Interviewer: How does a small helical binder cover a greasy surface of methionines, leucines and aromatic rings while also accommodating the arginines among them? That is the problem at this site on the cell envelope biogenesis protein LolA from Alistipes.

The target sequence is: MKRLAKLTIACMLLAAAAAPNAARGQEASAAERFAEQFAARSRSVESILCSFTETRHMSVLADDVVRSGTFRYKRPARMALDFDSGDRIVMTGELFLNRMAGRTTTARMNSNPMLRQMQSIFGACMTGDLEALRQTGRMSVTPREGGYRVVLIPESRAARRYVSSITLDFDAADMTLDRLRMEQPSGDYTLYRFSRKRLNVAIDDAAFDAN

The starting minibinder, 72 residues long, is: SPALDDVFLFMAVLSMFTDLLPESLSDAFHDLNQNLNDINDDTTDDDYQKIFDQHDKIYDDMIAYLKKKKAE

Co-folded model of the target and the binder:
């Protein structure tokens, strides 16, 4: 069953990715059904507790730079990145907090449209909400062993100066994010890997406090 | 809006390099974060452009620092 279902989904995704104009109508209908099933799986994710690593690869560095930490997500739209260094990023429905190198700043989410958009997009990335992700640019979805790859290419000229592509690898079973890679035109990139994911577990609301 | 989408992508890029910044750029990066936190519905295209320019300067100065450090 899983292999047959995976093969069927893979065929539909492959066809959508390679579609000529004459076949787009049929592929659009299959893609719409797939997107609806994807959205249903995404909506079932109420919380995520996992480990993450951040790898920075830059030509000016002799070696990649790696940081790690704990990621927490809880509906509605609450996210916390806690780096092992003590650095911290928190987004809730009302608050943005950034603690970096001993400096903390806060902002109110409801008065800042940039922060609201950032929260929406990061939430969509973590839960596999493909409809929300389509707003960031041209999107393609291709099957991979054990999952799906989404590639986002920013369409604005200003954004493409800094980001050539964003690649998201989702787990096939739970539609949650395994990897996020942001690539710059130079070939430098940042790679987030999420591991040991526990879904729909209890997370103390204090995890999202401004402390 | 297209300018707002661009700001999101810029923020994602620079925020990933915070721990690579030399101490001499710490105050400039903090000032950038304050300007980003102050974005609201009255923020103009010129205000966004100033934020992009501030980001670009911090990024370029970070790259110049890292290049100099690598050559040592």

Designer: Every structure and binding effect here is a computer prediction, with nothing measured. Each mutant is built on the best design so far, the incumbent, and compared with it. Mutations are always in the binder.

Interviewer: Take Y59Q+M62E, in helix 3. Y59 hydrogen-bonds to target Q184, and M62 grazes target M58.

Designer: The pair is predicted to be deleterious and is dropped. Q59 hardly reaches target Q184, E62 brushes target R56, and binder D19 loses its salt bridge to R56. Putting a charge in place of a hydrophobic methionine may be costly, but neither mutation is seen alone.

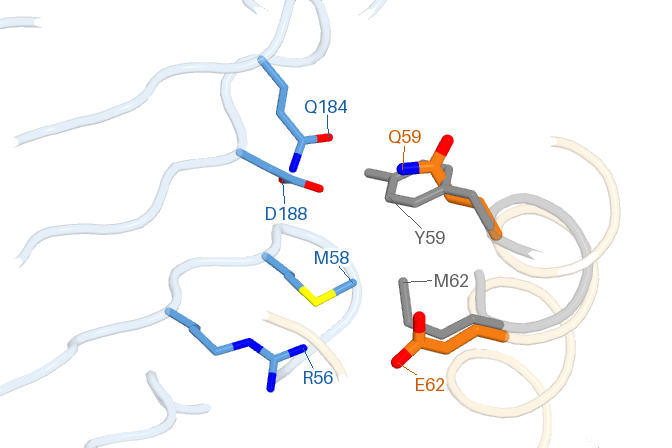
Y59Q+M62E is shown with target R56, M58, Q184 and D188, with old side chains gray, new ones orange and target residues blue. Throughout, dashed lines are the polar contacts of just the one model drawn; the text counts only contacts that most of the models share.

Interviewer: What about K70Y? This helix 3 lysine lies against target V60 and hydrogen-bonds to the backbone of target S59.

Designer: It is predicted to be neutral, so the incumbent stays. The tyrosine rests on target L61, and the binder shifts, gaining contact with target F96 while losing interactions with target R56 and R67. Gains and losses may cancel.

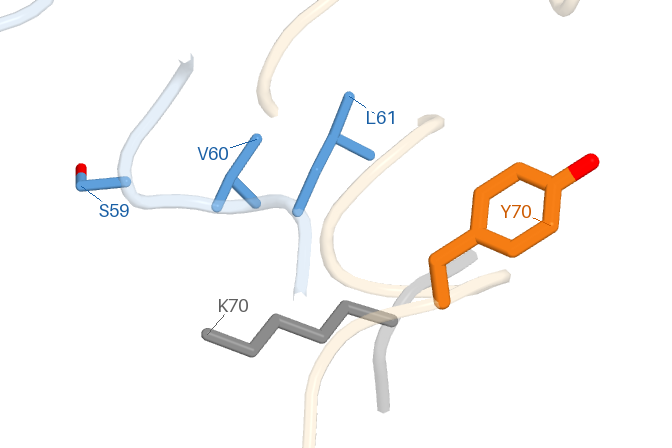
K70Y is shown with target S59, V60 and L61.

Interviewer: And Y59D alone, replacing the tyrosine that bonds to target Q184?

Designer: The prediction is neutral. D59 has no lasting target contact, and binder M16 and D19 lose their bonds to target R56. Those interactions seem dispensable, so losing them probably does not explain Y59Q+M62E.

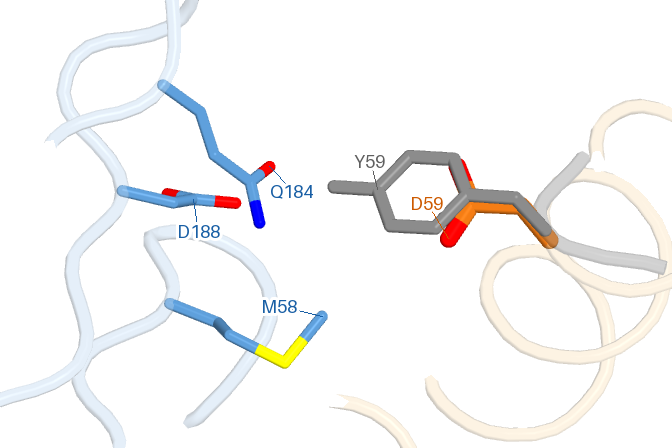
Y59D appears beside target M58, Q184 and D188.

Interviewer: How does D38S+I63R fare? D38 in helix 2 skims target N112, and I63 in helix 3 skims target M58 and V60.

Designer: Together they are predicted to be neutral. S38 makes no steady contact, and R63 only brushes the same neighbors as the isoleucine. The binder shifts and picks up contacts with target N98, T105 and A159, without an overall advantage.

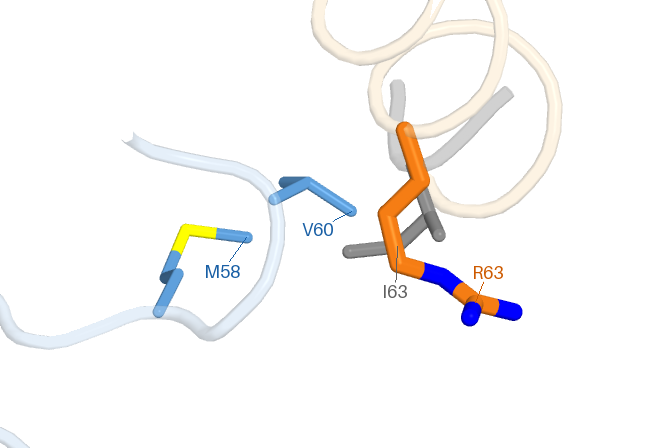
I63R is drawn with target M58 and V60.

Interviewer: Suppose the lysine beside target S59 and V60 becomes isoleucine, K70I?

Designer: A neutral effect is predicted. In a shifted pose, I70 keeps the packing against target V60 but lacks the hydrogen bond, which suggests that bond is worth little.

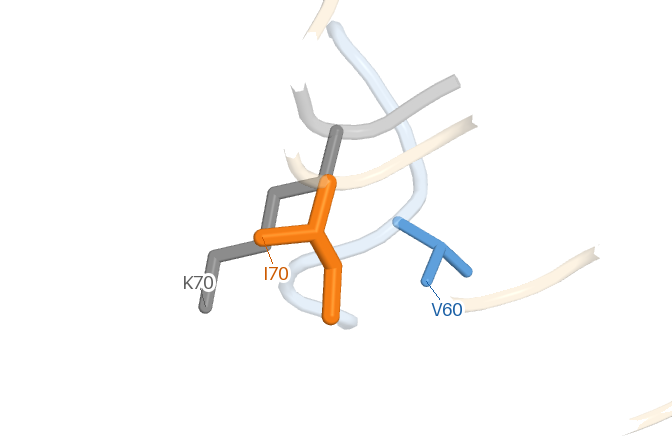
K70I is shown at target V60, with the old binder laid onto the new pose.

Interviewer: Consider F8K+L36F. F8 in helix 1 lightly touches target M114, Q117 and M118. L36 in helix 2 leans on target M114, and its backbone bonds to target N112.

Designer: This mutant is predicted to be neutral. K8 lies along target Q117 and M118, while F36 keeps the leucine's contacts and adds target L115. The binder also moves and loses interactions with target R56 and R67, perhaps offsetting the extra packing.

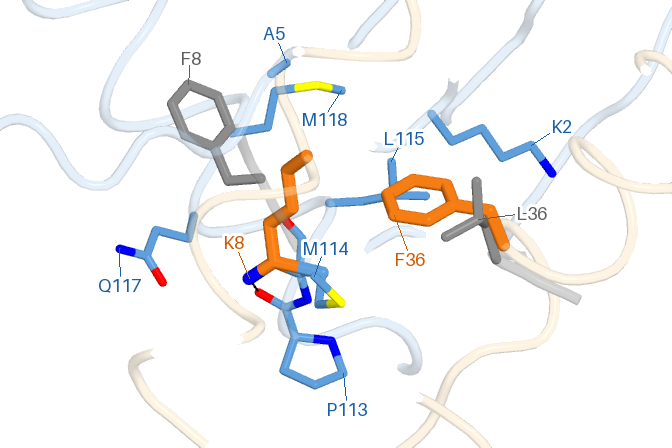
F8K+L36F is shown with target K2, A5, P113, M114, L115, Q117 and M118.

Interviewer: What does S26F do? This helix 2 serine hydrogen-bonds through its backbone to target R103.

Designer: It comes out neutral in the prediction. The ring meets target A101, the bond to R103 goes, and binder N33 settles against target T105 as the pose shifts. It looks like an even trade.

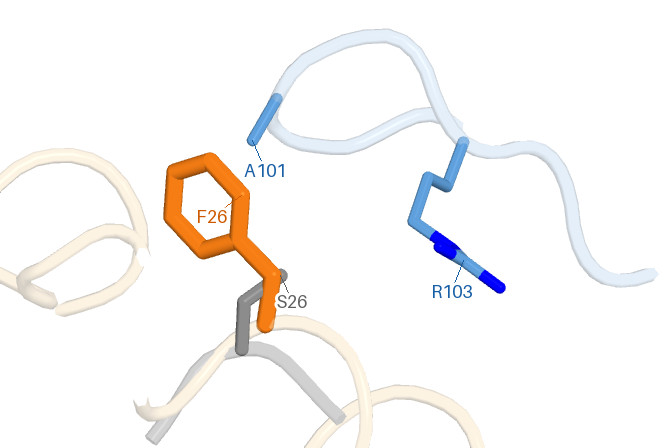
S26F appears with target A101 and R103.

Interviewer: And S26E, at the same serine bonded to target R103?

Designer: That is also predicted to be neutral. Glutamate could in principle pair with the arginine, but it only grazes it. A nearby opposite charge does not guarantee a salt bridge.

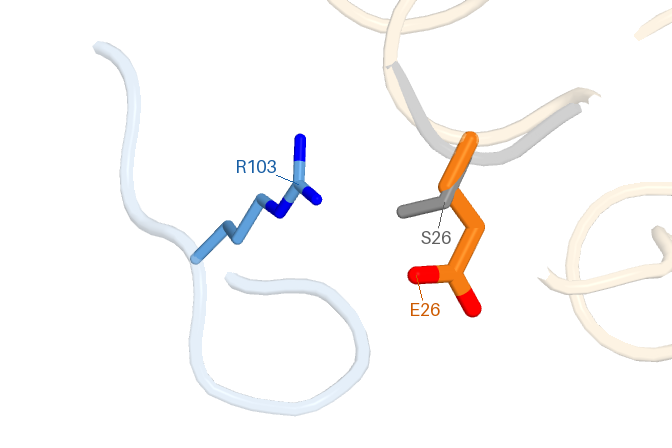
S26E is drawn beside target R103.

Interviewer: What happens with I63E, where the isoleucine just reaches target M58 and V60?

Designer: The predicted effect is neutral, and the starting design remains the incumbent. E63 holds no steady contact and the binder adopts a different pose, so the local chemistry is hard to interpret.

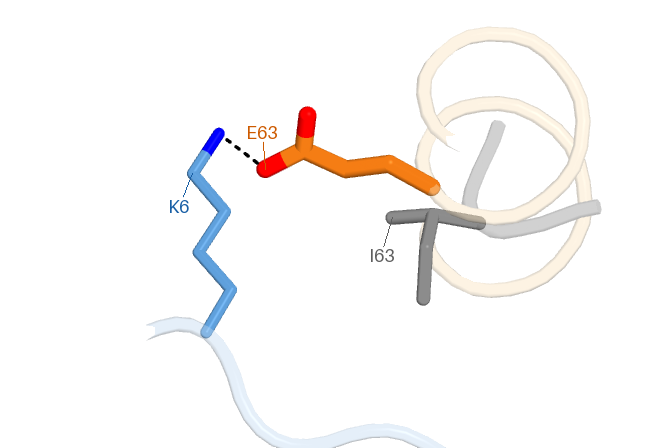
I63E is shown with target K6, with the old binder laid onto the new pose.

Interviewer: How about S26L, again replacing the serine whose backbone bonds to target R103?

Designer: S26L is predicted to be beneficial, and this mutant becomes the incumbent. Leucine nestles against target A101. Phenylalanine reaches that residue too without helping, so the contact alone is no explanation. The smaller, more flexible leucine may fit without displacing the binder.

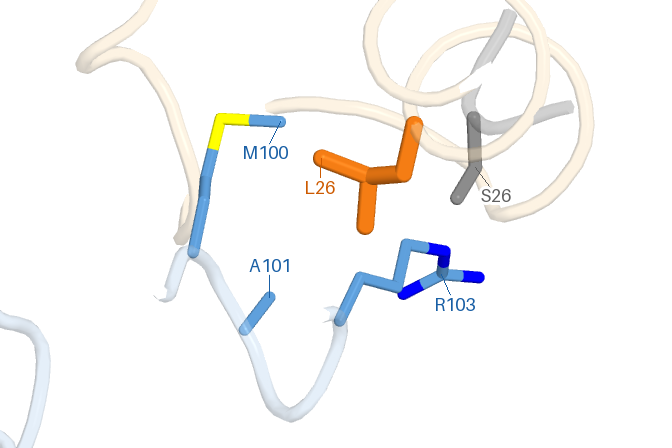
S26L appears with target M100, A101 and R103.

Interviewer: On that background, what of K70E? The lysine still bonds to the backbone of target S59.

Designer: Reversing the charge is predicted to be neutral. E70 gives up the bond and lies against target L61. With tyrosine and isoleucine also tolerated, this position seems undemanding.

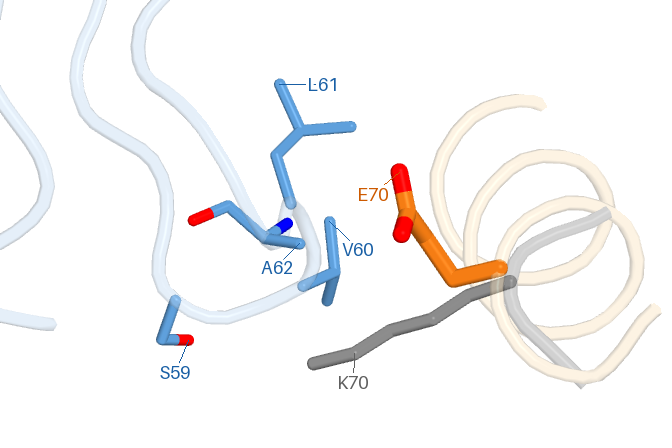
K70E is drawn with target S59, V60, L61 and A62.

Interviewer: And M16T, in the loop after helix 1? In the incumbent, that methionine has no lasting target contact.

Designer: Neutral is the prediction, so methionine stays. T16 brushes target R67, and binder F10 gains contact with target F96, apparently too little to matter.

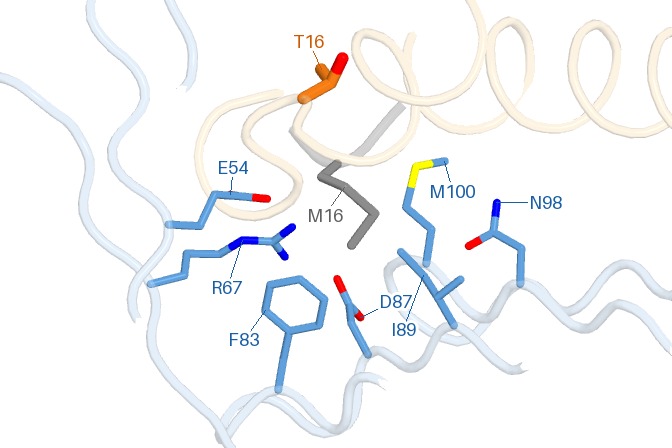
M16T is shown among target E54, R67, F83, D87, I89, N98 and M100.

Interviewer: Take D19E+N37M. Loop residue D19 now has no steady partner. N37, in helix 2, hydrogen-bonds to target T105 and the T106 backbone, touches target A107, and bonds through its own backbone to target N112.

Designer: The pair is predicted to be beneficial, and both mutations are carried forward. E19 lies against target V65 and R67, forming a salt bridge with the arginine. M37 keeps the backbone bond and covers target F96, T105, T106 and A107. Elsewhere, binder S1 and F10 gain contacts, while binder I39 loses its bond to target N112. The longer acid may reach its partner better, and methionine may suit the partly nonpolar strand surface, but the credit cannot be divided.

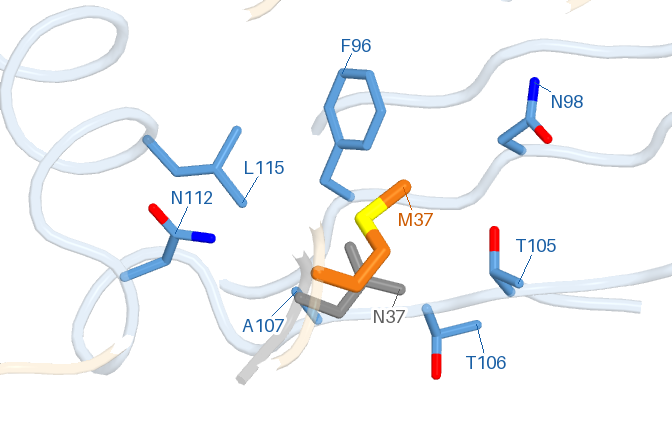
N37M is shown with target F96, N98, T105, T106, A107, N112 and L115.

Interviewer: What about H30Q+Y48V? H30 in helix 2 rests on target R103, and Y48 in helix 3 on target M114.

Designer: They are predicted to be neutral together and are not kept. Q30 stays on target R103 and adds a hydrogen bond to the target T104 backbone, but V48 loses touch with the target. Some packing on target T105 and T136 also goes, possibly cancelling the new bond.

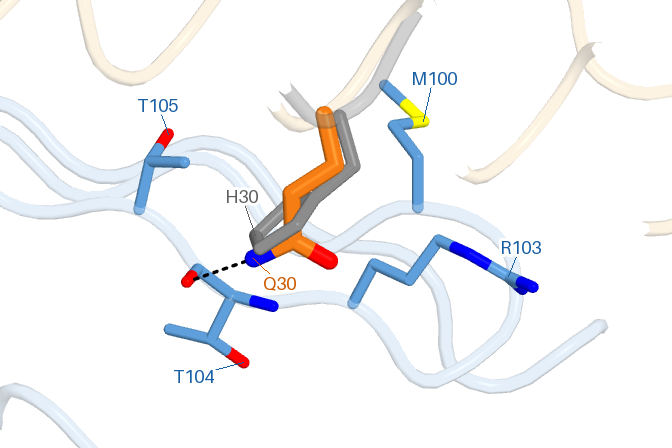
H30Q appears with target M100, R103, T104 and T105.

Interviewer: And F29I, where the helix 2 phenylalanine sits against target M100?

Designer: A beneficial effect is predicted, making this the incumbent. I29 still meets target M100, but the pose shifts. Binder P2 now touches target P113, M114 and Q117, while binder S1 and F10 lose their recent gains. A smaller side chain may let the binder seat better, though the local contact does not explain the result.

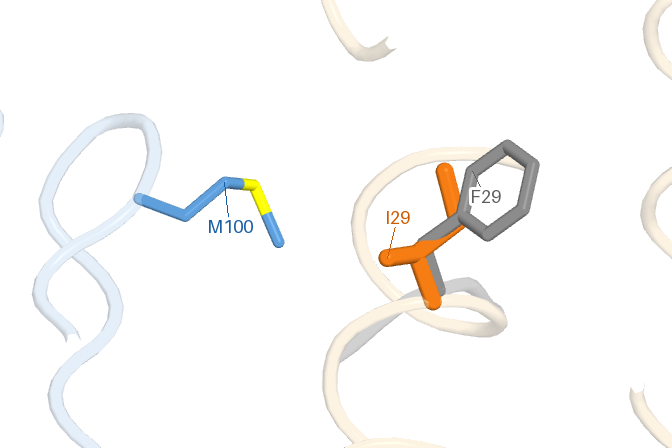
F29I is drawn beside target M100.

Interviewer: Which design ranks best overall?

Designer: The one carrying D19E+S26L+F29I+N37M. It is predicted to be far better than the start, and its interface is modelled with confidence.

Its sequence is: SPALDDVFLFMAVLSMFTELLPESLLDAIHDLNQNLMDINDDTTDDDYQKIFDQHDKIYDDMIAYLKKKKAE

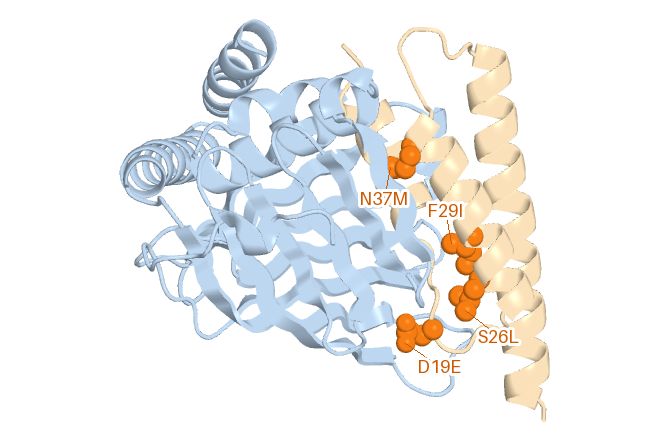
The whole final complex is shown with the target pale blue, the binder pale orange and the side chains that differ from the start as orange spheres.

Interviewer: So what does this target want from a binder?

Designer: The predictions favor broad hydrophobic packing supported by acids that reach arginines. In the final model, binder V7, F8, F10, M11 and L14 cover a surface including target F96, M114, M118, I166 and M182, while binder F17 and L66 meet the target loop from M58 to L61. Binder E23 and D27 pair with target R103, binder D41 with target R116, and binder D56 with target R161. Most of these roles rest on the model alone.

The mutants favor medium aliphatic side chains over phenylalanine near target M100, with leucine at binder position 26 and isoleucine at 29. They also favor, as a pair, glutamate at 19 beside target R67 and methionine at 37 beside target F96. The substitutions at binder positions 16, 63 and 70 offer no predicted gain, and the combination to avoid is Y59Q+M62E, which makes two largely hydrophobic helix 3 positions polar at once.